A phenylalanine on one of the target's helices is the most distinctive residue of this binding site, offering a broad, greasy ring right beside an arginine. The target is a Cro/C1-type HTH DNA-binding domain-containing protein from Sphingomonas (the sequence may be just one domain of it), and the binder is a 116-residue nanobody. All structures and effects on binding here come from computation rather than measurement.

Target sequence: MTAPLRPLPRLKQLAREINVTVPTLARVIGRSETYFRKRWNADTYLLDLPGEEIETLARFFGVPASELGG

Starting nanobody: QVQLQESGGGLVQAGGSLRLSCVASGRTLSDGLNVWFRQAPGKERKFVAAIIGNELFYAESVKGRFTISRDNAKNTVHLQMNSLKPEDTAVYYCHSFDLKTLDAYWGKGTQVTVSS

The two are predicted to dock like this:
Amino acid sequence: MTAPLRPLPRLKQLAREINVTVPTLARVIGRSETYFRKRWNADTYLLDLPGEEIETLARFFGVPASELGG
Amino acid sequence: QVQLQESGGGLVQAGGSLRLSCVASGRTLSDGLNVWFRQAPGKERKFVAAIIGNELFYAESVKGRFTISRDNAKNTVHLQMNSLKPEDTAVYYCHSFDLKTLDAYWGKGTQVTVSS
């Protein structure tokens, strides 16, 4: 067993490492900036996205989907 | 199908320069996000530089020394590496993400070795 999963902080860490922005990530998953920013700004450690969108972000960053709650 | 091929790696002394190239076939690089990652032996793969549209991004450890660019006529992304240090030693990977198909592509990597 590993440390508790924290998908949203992990996503923010990945985005910070390459300086991609919320508008760009919204484009990656094919959603509006408003849709994605709502999840980005949520007061939670969870990433409230459908599994397909989580998998797409994982593909973009080159990490296993499990790191993002997939 | 889509293939990415890196070239330009090799052995160089500290303070030297190398220019890496990543040539794509089967897909136009200008429409997507293109990233260089590197992986030193026994370590996690780390971000180096990225280009999307006209925006350029760099890891702090390489700012001022490395320059990413894209040559659309040749469907090629370059990484100009100047003032190389031994800690830059790694396999460098080209990564391309297609914003329309959502497919991700990886090259096989090219070794960069910087001797002191």
């Amino acid at each position: 067993m590993t440390a508790p999963l924290r998908p949203l902080p992990r996503l923010k860490q990945l985005a910070r490492e390459i300086n991609v922005t919320v508008p760009t990530l919204a484009r990656v998953i094919g959603r509006s900036e408003t849709y994605f920013r709502k999840r980005w700004n949520a007061d939670t450690y969870l990433l409230d996205l459908p599994g397909e969108e989580i998998e797409t972000l994982a593909r973009f960053f080159g990490v296993p989907a499990s790191e993002l709650g997939g | 199908q889509v293939q990415l091929q890196e070239s330009g790696g090799g052995l160089v002394q500290a303070g030297g320069s190398l220019r890496l190239s990543c040539v794509a076939s089967g897909r136009t690089l200008s429409d997507g996000l293109n990233v260089w990652f590197r992986q030193a032996p026994g370590k996690e793969r780390k971000f180096v530089a990225a280009i999307i549209g006209n925006e350029l991004f760099y890891a702090e450890s390489v700012k001022g020394r490395f320059t990413i660019s894209r040559d659309n006529a040749k469907n090629t992304v370059h990484l100009q590496m100047n003032s190389l240090k031994p800690e830059d030693t790694a396999v460098y990977y080209c990564h391309s993400f297609d914003l329309k198909t959502l497919d991700a592509y990886w090259g096989k990597g090219t070794q960069v070795t910087v001797s002191s």

Numbering runs sequentially along each chain, with no antibody scheme. At the start, the nanobody's Leu33 in CDR1 rests on that ring, the target's Phe60. In CDR3, Phe97 lies against the target's Val28, Arg59 and Phe60, while Leu102 and Ala104 also meet Arg59. Phe57 in CDR2 touches the target's Asn19, and framework residues Phe47 and Arg45 reach the target's Ile18 and Gly62, respectively. Every mutation below is in the nanobody, made on the best design so far.

## Design 1: two positions in CDR3

What happens when Leu99 goes to Phe and Asp103 to Leu?

Result: The variant is expected to be a weaker binder. Leu99 only grazed the target's Arg27 and Val28, and Asp103 had no steady partner. The variant cannot be placed reliably on the target, so contacts do not explain the loss.

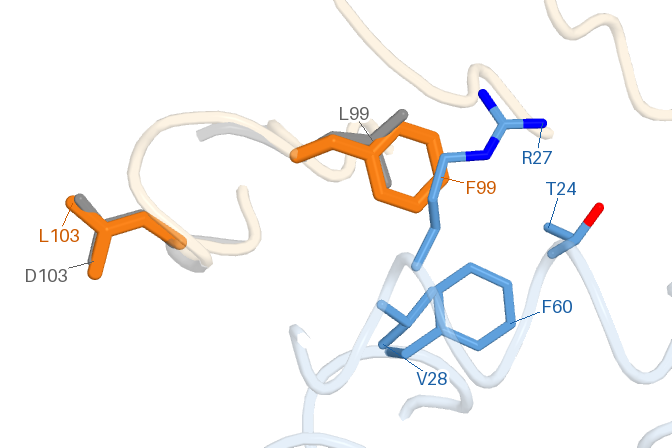
Leu99 to Phe and Asp103 to Leu, overlaid on the earlier pose near the target's Arg27 and Val28, with old side chains gray, new ones orange and target residues blue. Here and below, any dashes link polar atoms that lie close in one sampled model; the text counts only contacts that most of the models share.

## Design 2: across the three loops

How does the nanobody take Leu33 to Met, Ile52 to Pro and Phe97 to Leu?

Result: Weaker binding is predicted. Leu33 and Phe97 both leaned on the target's Phe60, and Ile52 in CDR2 brushed the target's Thr24. The new pose is uncertain. Losing a central ring could hurt, but so could proline's constraint on the backbone.

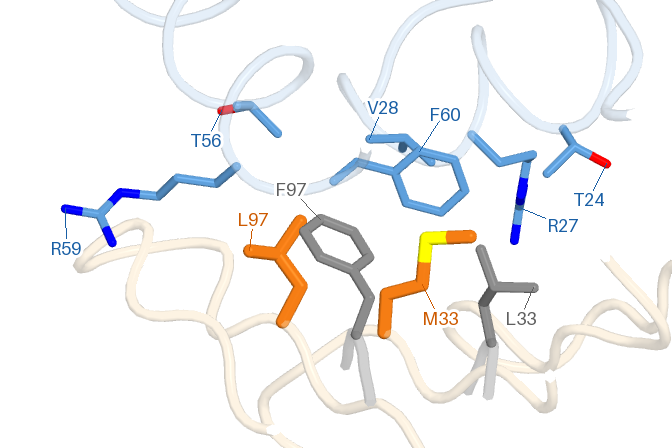
Phe97 to Leu and Leu33 to Met, with the target's Val28, Arg59 and Phe60.

## Design 3: lysine in CDR2

What does Phe57 to Lys do?

Result: Expected binding is about the same, and the mutation is not kept. Phe57 lay against the target's Asn19, and the lysine variant has no dependable pose. The tie suggests that this polar loop residue does not require an aromatic partner.

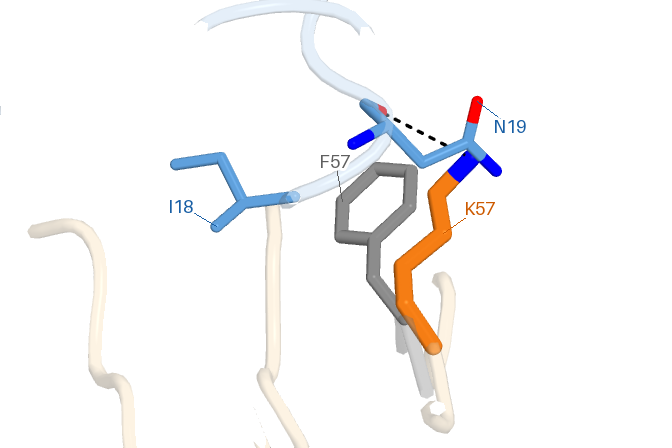
Phe57 to Lys beside the target's Ile18 and Asn19.

## Design 4: two phenylalanines

What about Phe57 to Trp together with Phe97 to Leu?

Result: This pair is expected to make a weaker binder. It enlarges the ring beside the target's Asn19 and removes the one against the target's Val28, Arg59 and Phe60. With no trustworthy pose, the two effects cannot be separated.

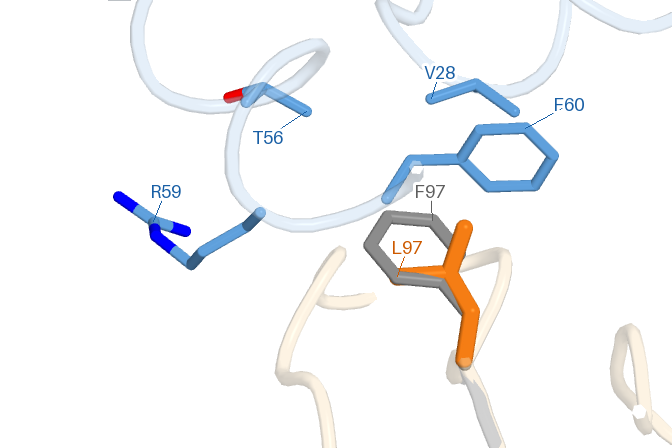
Phe97 to Leu, overlaid on the earlier pose by the target's Val28, Thr56, Arg59 and Phe60.

## Design 5: position 103

How does Asp103 to Leu fare alone?

Result: Predicted binding weakens. Asp103 made no lasting contact, and the variant's placement is unresolved, so the cause is unclear. This mutation may account for the loss in design 1, leaving Phe99 an open question.

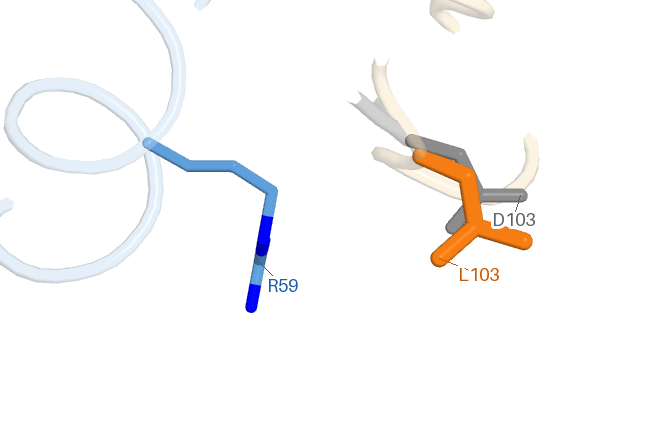
Asp103 to Leu near the target's Arg59.

## Design 6: a glycine in CDR1

What follows from Gly32 to Leu?

Result: A weaker binder is expected. Gly32 had no consistent contact with the target, and the variant has no clear pose. Glycine permits backbone angles that leucine resists, so the cost may lie in loop shape.

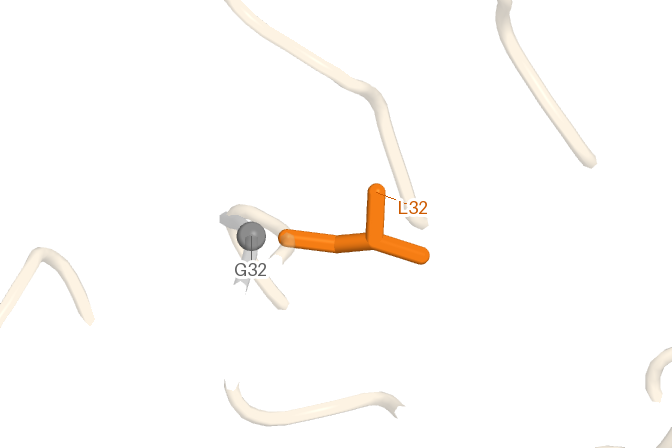
Gly32 to Leu, overlaid on the earlier pose, with no target residue close enough to draw.

## Design 7: three leucines

What if Leu33 goes to Ser, Leu99 to Phe and Leu102 to Gly?

Result: The trio is expected to be a stronger binder and becomes the best design so far. Phe99 sits firmly against the target's Arg27 and Val28, which leucine only skimmed. Ser33 keeps just a light touch on the target's Phe60. Gly102 gives up contact with the target's Thr56 but retains the backbone hydrogen bond to Arg59.

The pose also shifts: the nanobody's His95 now hydrogen-bonds to the backbone of the target's Arg59, and framework Trp106 meets the target's Gly62. Smaller side chains may let the nanobody settle differently, though no single mutation can claim the gain.

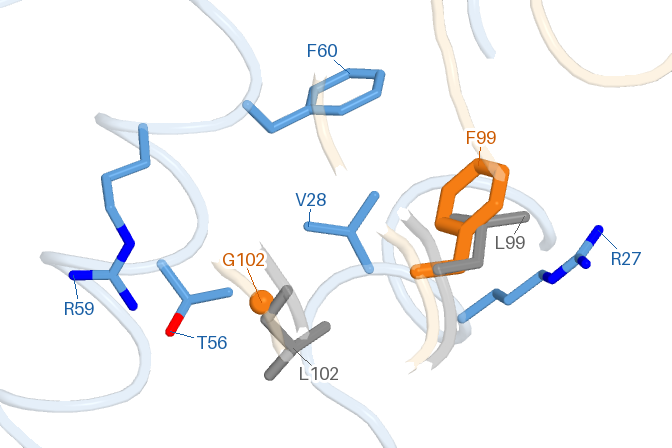
Leu102 to Gly and Leu99 to Phe, with the target's Arg27, Val28, Thr56 and Arg59.

## Design 8: one smaller, one larger

How do Ile52 to Val and Ala104 to Phe work together?

Result: Binding is predicted to be far weaker. Ile52 lightly touched the target's Ile18, Val20, Thr24 and Phe60, while Ala104 sat against the target's Arg59. No reliable pose emerges. A ring may not fit where a methyl did, but shortening Ile52 could also contribute.

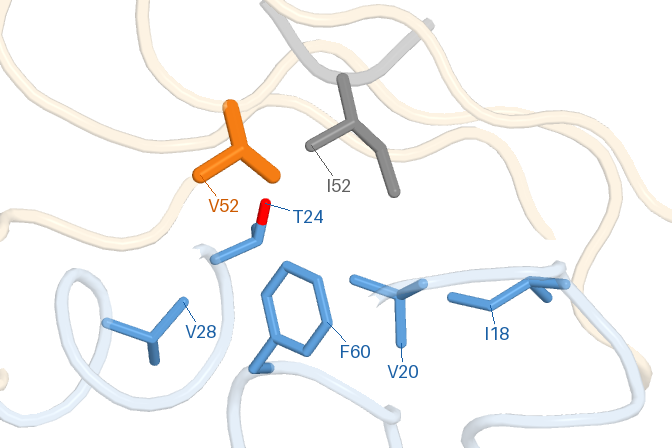
Ile52 to Val among the target's Ile18, Val20, Thr24 and Phe60.

## Design 9: longer polar side chains

What comes of Ser33 to Gln and Asp103 to Glu?

Result: The outcome is a weaker expected binder. Ser33 grazed the target's Phe60, and Asp103 by now grazed the target's Arg59. Glutamate could in principle pair with that arginine, but the pose is too uncertain to show it or to explain the loss.

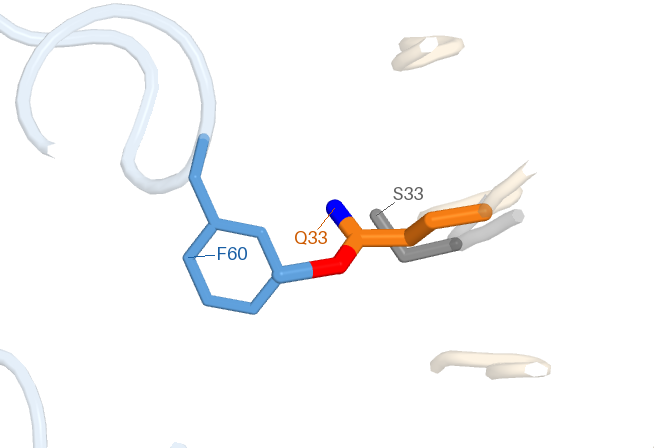
Ser33 to Gln next to the target's Phe60.

## Design 10: CDR2 and CDR3 together

What is the effect of Phe57 to Leu, Phe97 to Tyr and Asp103 to Glu?

Result: Predicted binding falls. Phe57 met the target's Asn19, Asp103 was at the edge of the target's Arg59, and Phe97 nestled among the target's Val28, Thr56, Arg59 and Phe60. Tyrosine's hydroxyl might be awkward there, but three mutations and an unsettled pose make that a guess.

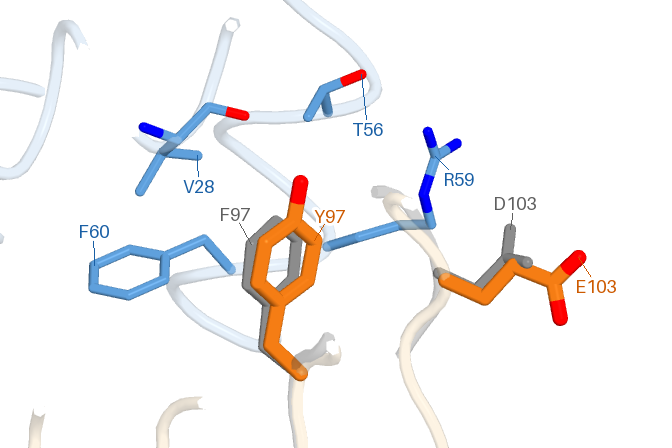
Phe97 to Tyr and Asp103 to Glu, overlaid on the earlier pose by the target's Val28, Thr56, Arg59 and Phe60.

## Design 11: position 103 revisited

What does Asp103 to Leu do in the present background?

Result: This time it is expected to give a stronger binder, and it is carried forward. Where aspartate only brushed the target's Arg59, leucine lies against it, plausibly using the hydrocarbon part of the arginine. The same mutation lost in design 5, so its value seems to depend on the changes made in design 7.

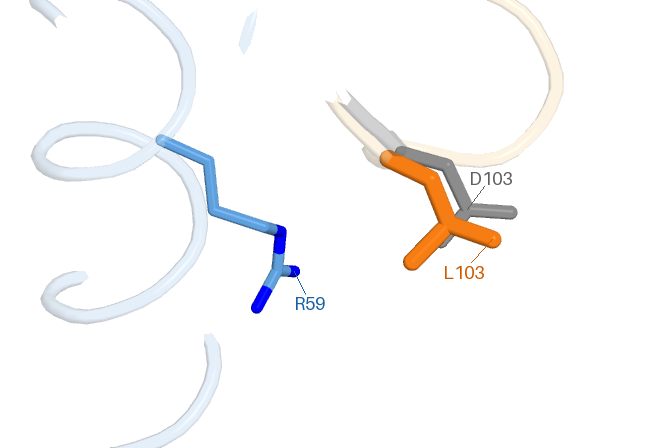
Asp103 to Leu with the target's Arg59.

## Design 12: position 99

How does Phe99 to Met compare?

Result: Methionine is expected to make a weaker binder. It keeps the contact with the target's Val28 but loses the one with Arg27. A flat ring probably spans the two better than a thin, flexible chain.

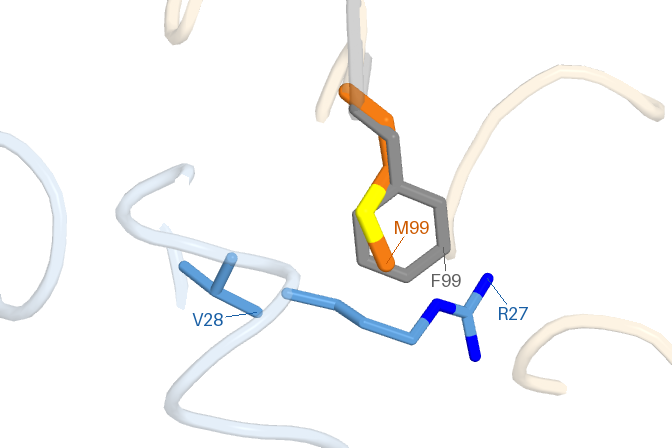
Phe99 to Met by the target's Arg27 and Val28.

## Design 13: a charge in CDR2

What happens with Gly53 to Glu?

Result: A stronger binder is predicted, and Glu53 stays. Glycine hardly reached the target's Arg27. Glutamate lies along it, forms a salt bridge with it and hydrogen-bonds to the target's Thr24, so the acid appears well matched to both neighbors. In the framework, Arg45 picks up a hydrogen bond to the backbone of the target's Gly62, and Phe47 a contact with the target's Glu17.

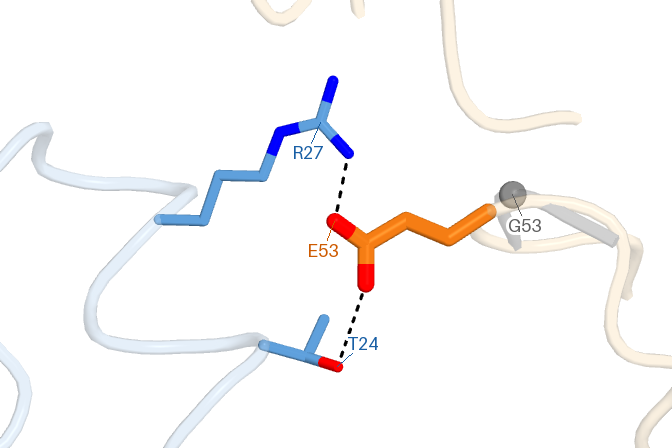
Gly53 to Glu with the target's Thr24 and Arg27.

## Design 14: positions 52 and 103

What about Ile52 to Met with Leu103 to Glu?

Result: The pair is expected to bind more weakly. Ile52 by now rested on the target's Phe60, and methionine extends that contact to the target's Ile18 and Val20. Position 103 only skims the target's Arg59 both before and after, with no salt bridge. These contacts do not explain the drop.

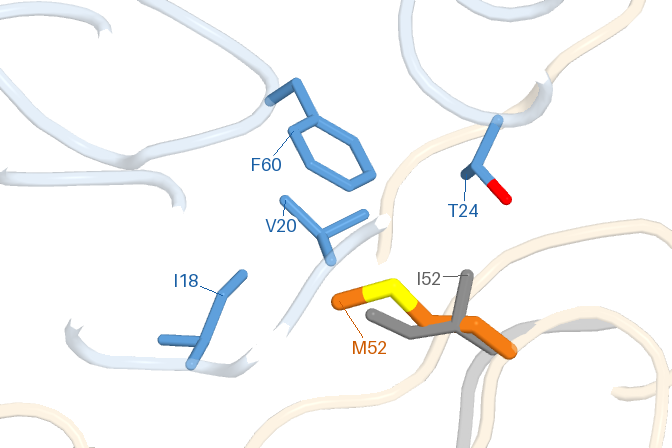
Ile52 to Met among the target's Ile18, Val20, Thr24 and Phe60.

## Design 15: three aromatic positions

What if Phe57 goes to Val, Phe97 to Leu and Phe99 to Leu?

Result: A far weaker binder is expected. Leu97 loses the target's Arg59 and only grazes Val28, Thr56 and Phe60. Leu99 holds the target's Val28 but not Arg27, and Val57 trades the target's Asn19 for Ile18 and Val20.

The pose shifts, and the framework contacts gained in design 13 disappear, along with one between His95 and the target's Phe60. The nanobody's Phe37 reaches the target's Phe61 and Gly62, but its Glu44 comes close to a like charge, the target's Glu67. The smaller side chains seem unable to hold the earlier arrangement.

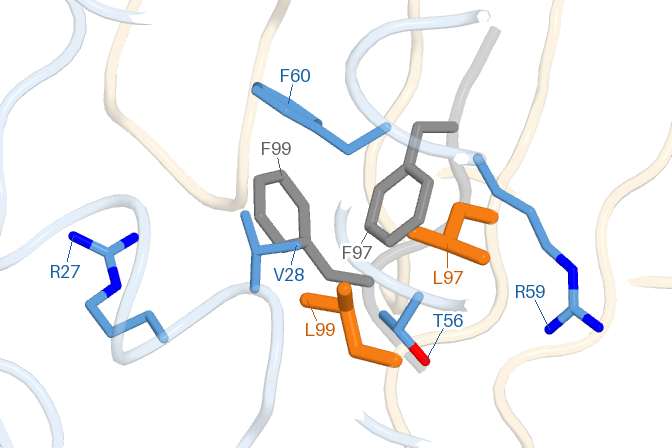
Phe97 to Leu and Phe99 to Leu, with the target's Arg27, Val28, Arg59 and Phe60.

## Design 16: CDR1 and CDR2 together

How does Thr28 to Ala combine with Phe57 to Lys?

Result: The combination is expected to be a far stronger binder, and both mutations are kept. Lys57 maintains contact with the target's Asn19 and adds a hydrogen bond to its backbone, which a phenyl ring cannot make. Nearby, Ile52 gains contact with the target's Val20, and Glu53 settles against the target's Thr24.

The nanobody's position 28 has no steady contact either way, making lysine the tempting explanation. Yet lysine alone was neutral in design 3, so the background or an indirect effect of Ala28 may matter too.

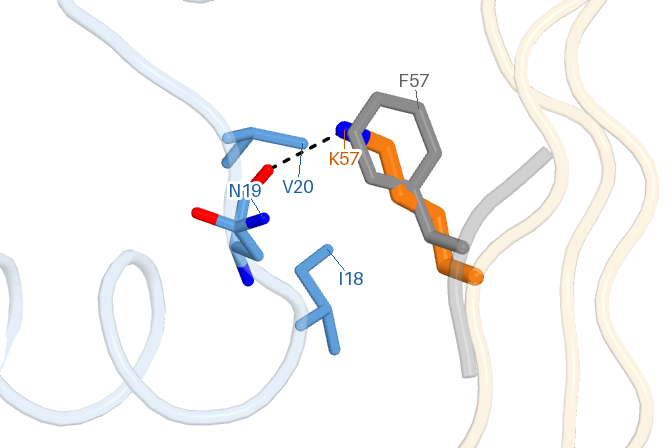
Phe57 to Lys by the target's Ile18, Asn19 and Val20.

## Design 17: position 97

What does Phe97 to Gln do?

Result: Predicted binding becomes far weaker, and the pose is no longer dependable. The ring lay among the target's Val28, Thr56, Arg59 and Phe60. A polar amide is probably a poor substitute on this largely hydrophobic surface.

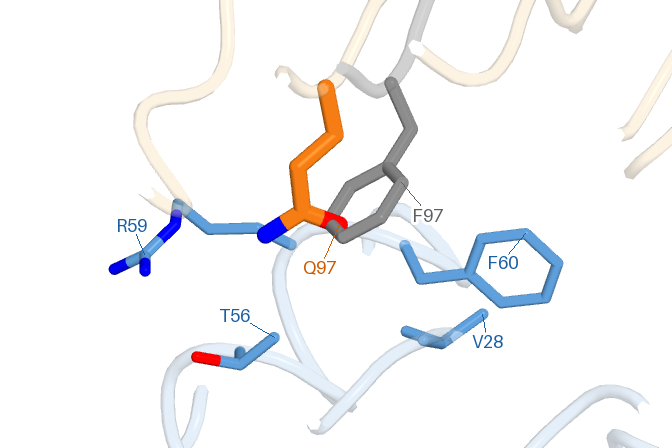
Phe97 to Gln, with the target's Val28, Thr56, Arg59 and Phe60.

## What this target wants

The best overall is design 16, which has a confidently modelled interface and is expected to be a far stronger binder than the starting nanobody. It carries Thr28 to Ala, Leu33 to Ser, Gly53 to Glu, Phe57 to Lys, Leu99 to Phe, Leu102 to Gly and Asp103 to Leu.

Final nanobody: QVQLQESGGGLVQAGGSLRLSCVASGRALSDGSNVWFRQAPGKERKFVAAIIENELKYAESVKGRFTISRDNAKNTVHLQMNSLKPEDTAVYYCHSFDFKTGLAYWGKGTQVTVSS

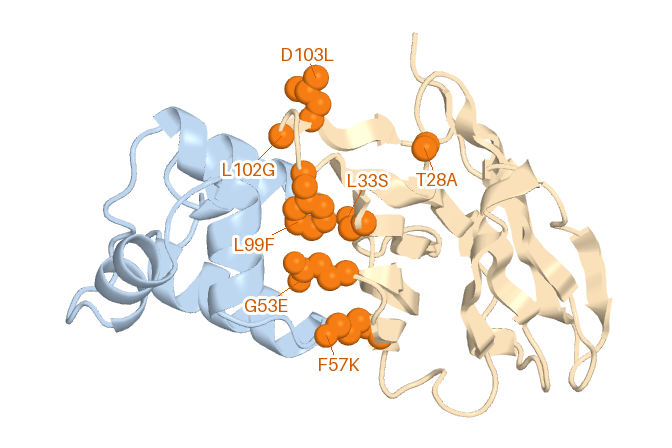
The final complex, with the target pale blue, the nanobody pale orange and side chains that differ from the start as orange spheres.

The predictions favor two phenylalanines in CDR3: Phe97 against the target's Val28, Thr56, Arg59 and Phe60, and Phe99 across the target's Arg27 and Val28. Ile52 and Phe47 extend the hydrophobic contact to the target's Val20 and Ile18. Around this core, the favored polar partners are an acid at 53 for the target's Arg27 and Thr24 and, at least alongside Ala28, a lysine at 57 for the backbone of the target's Asn19.

The target's Arg59 appears to suit backbone hydrogen bonds and nonpolar neighbors, supplied by the nanobody's His95, Gly102 and Ala104. Leucine at 103 is favored only in the later background. Small residues at 33 and 102 accompany the preferred pose, though neither was tested alone.

The predictions argue against replacing either CDR3 phenylalanine or putting leucine at 32. More tentatively, since these came with other mutations, they discourage bulk at 104, glutamate at 103 and substitutions for Ile52.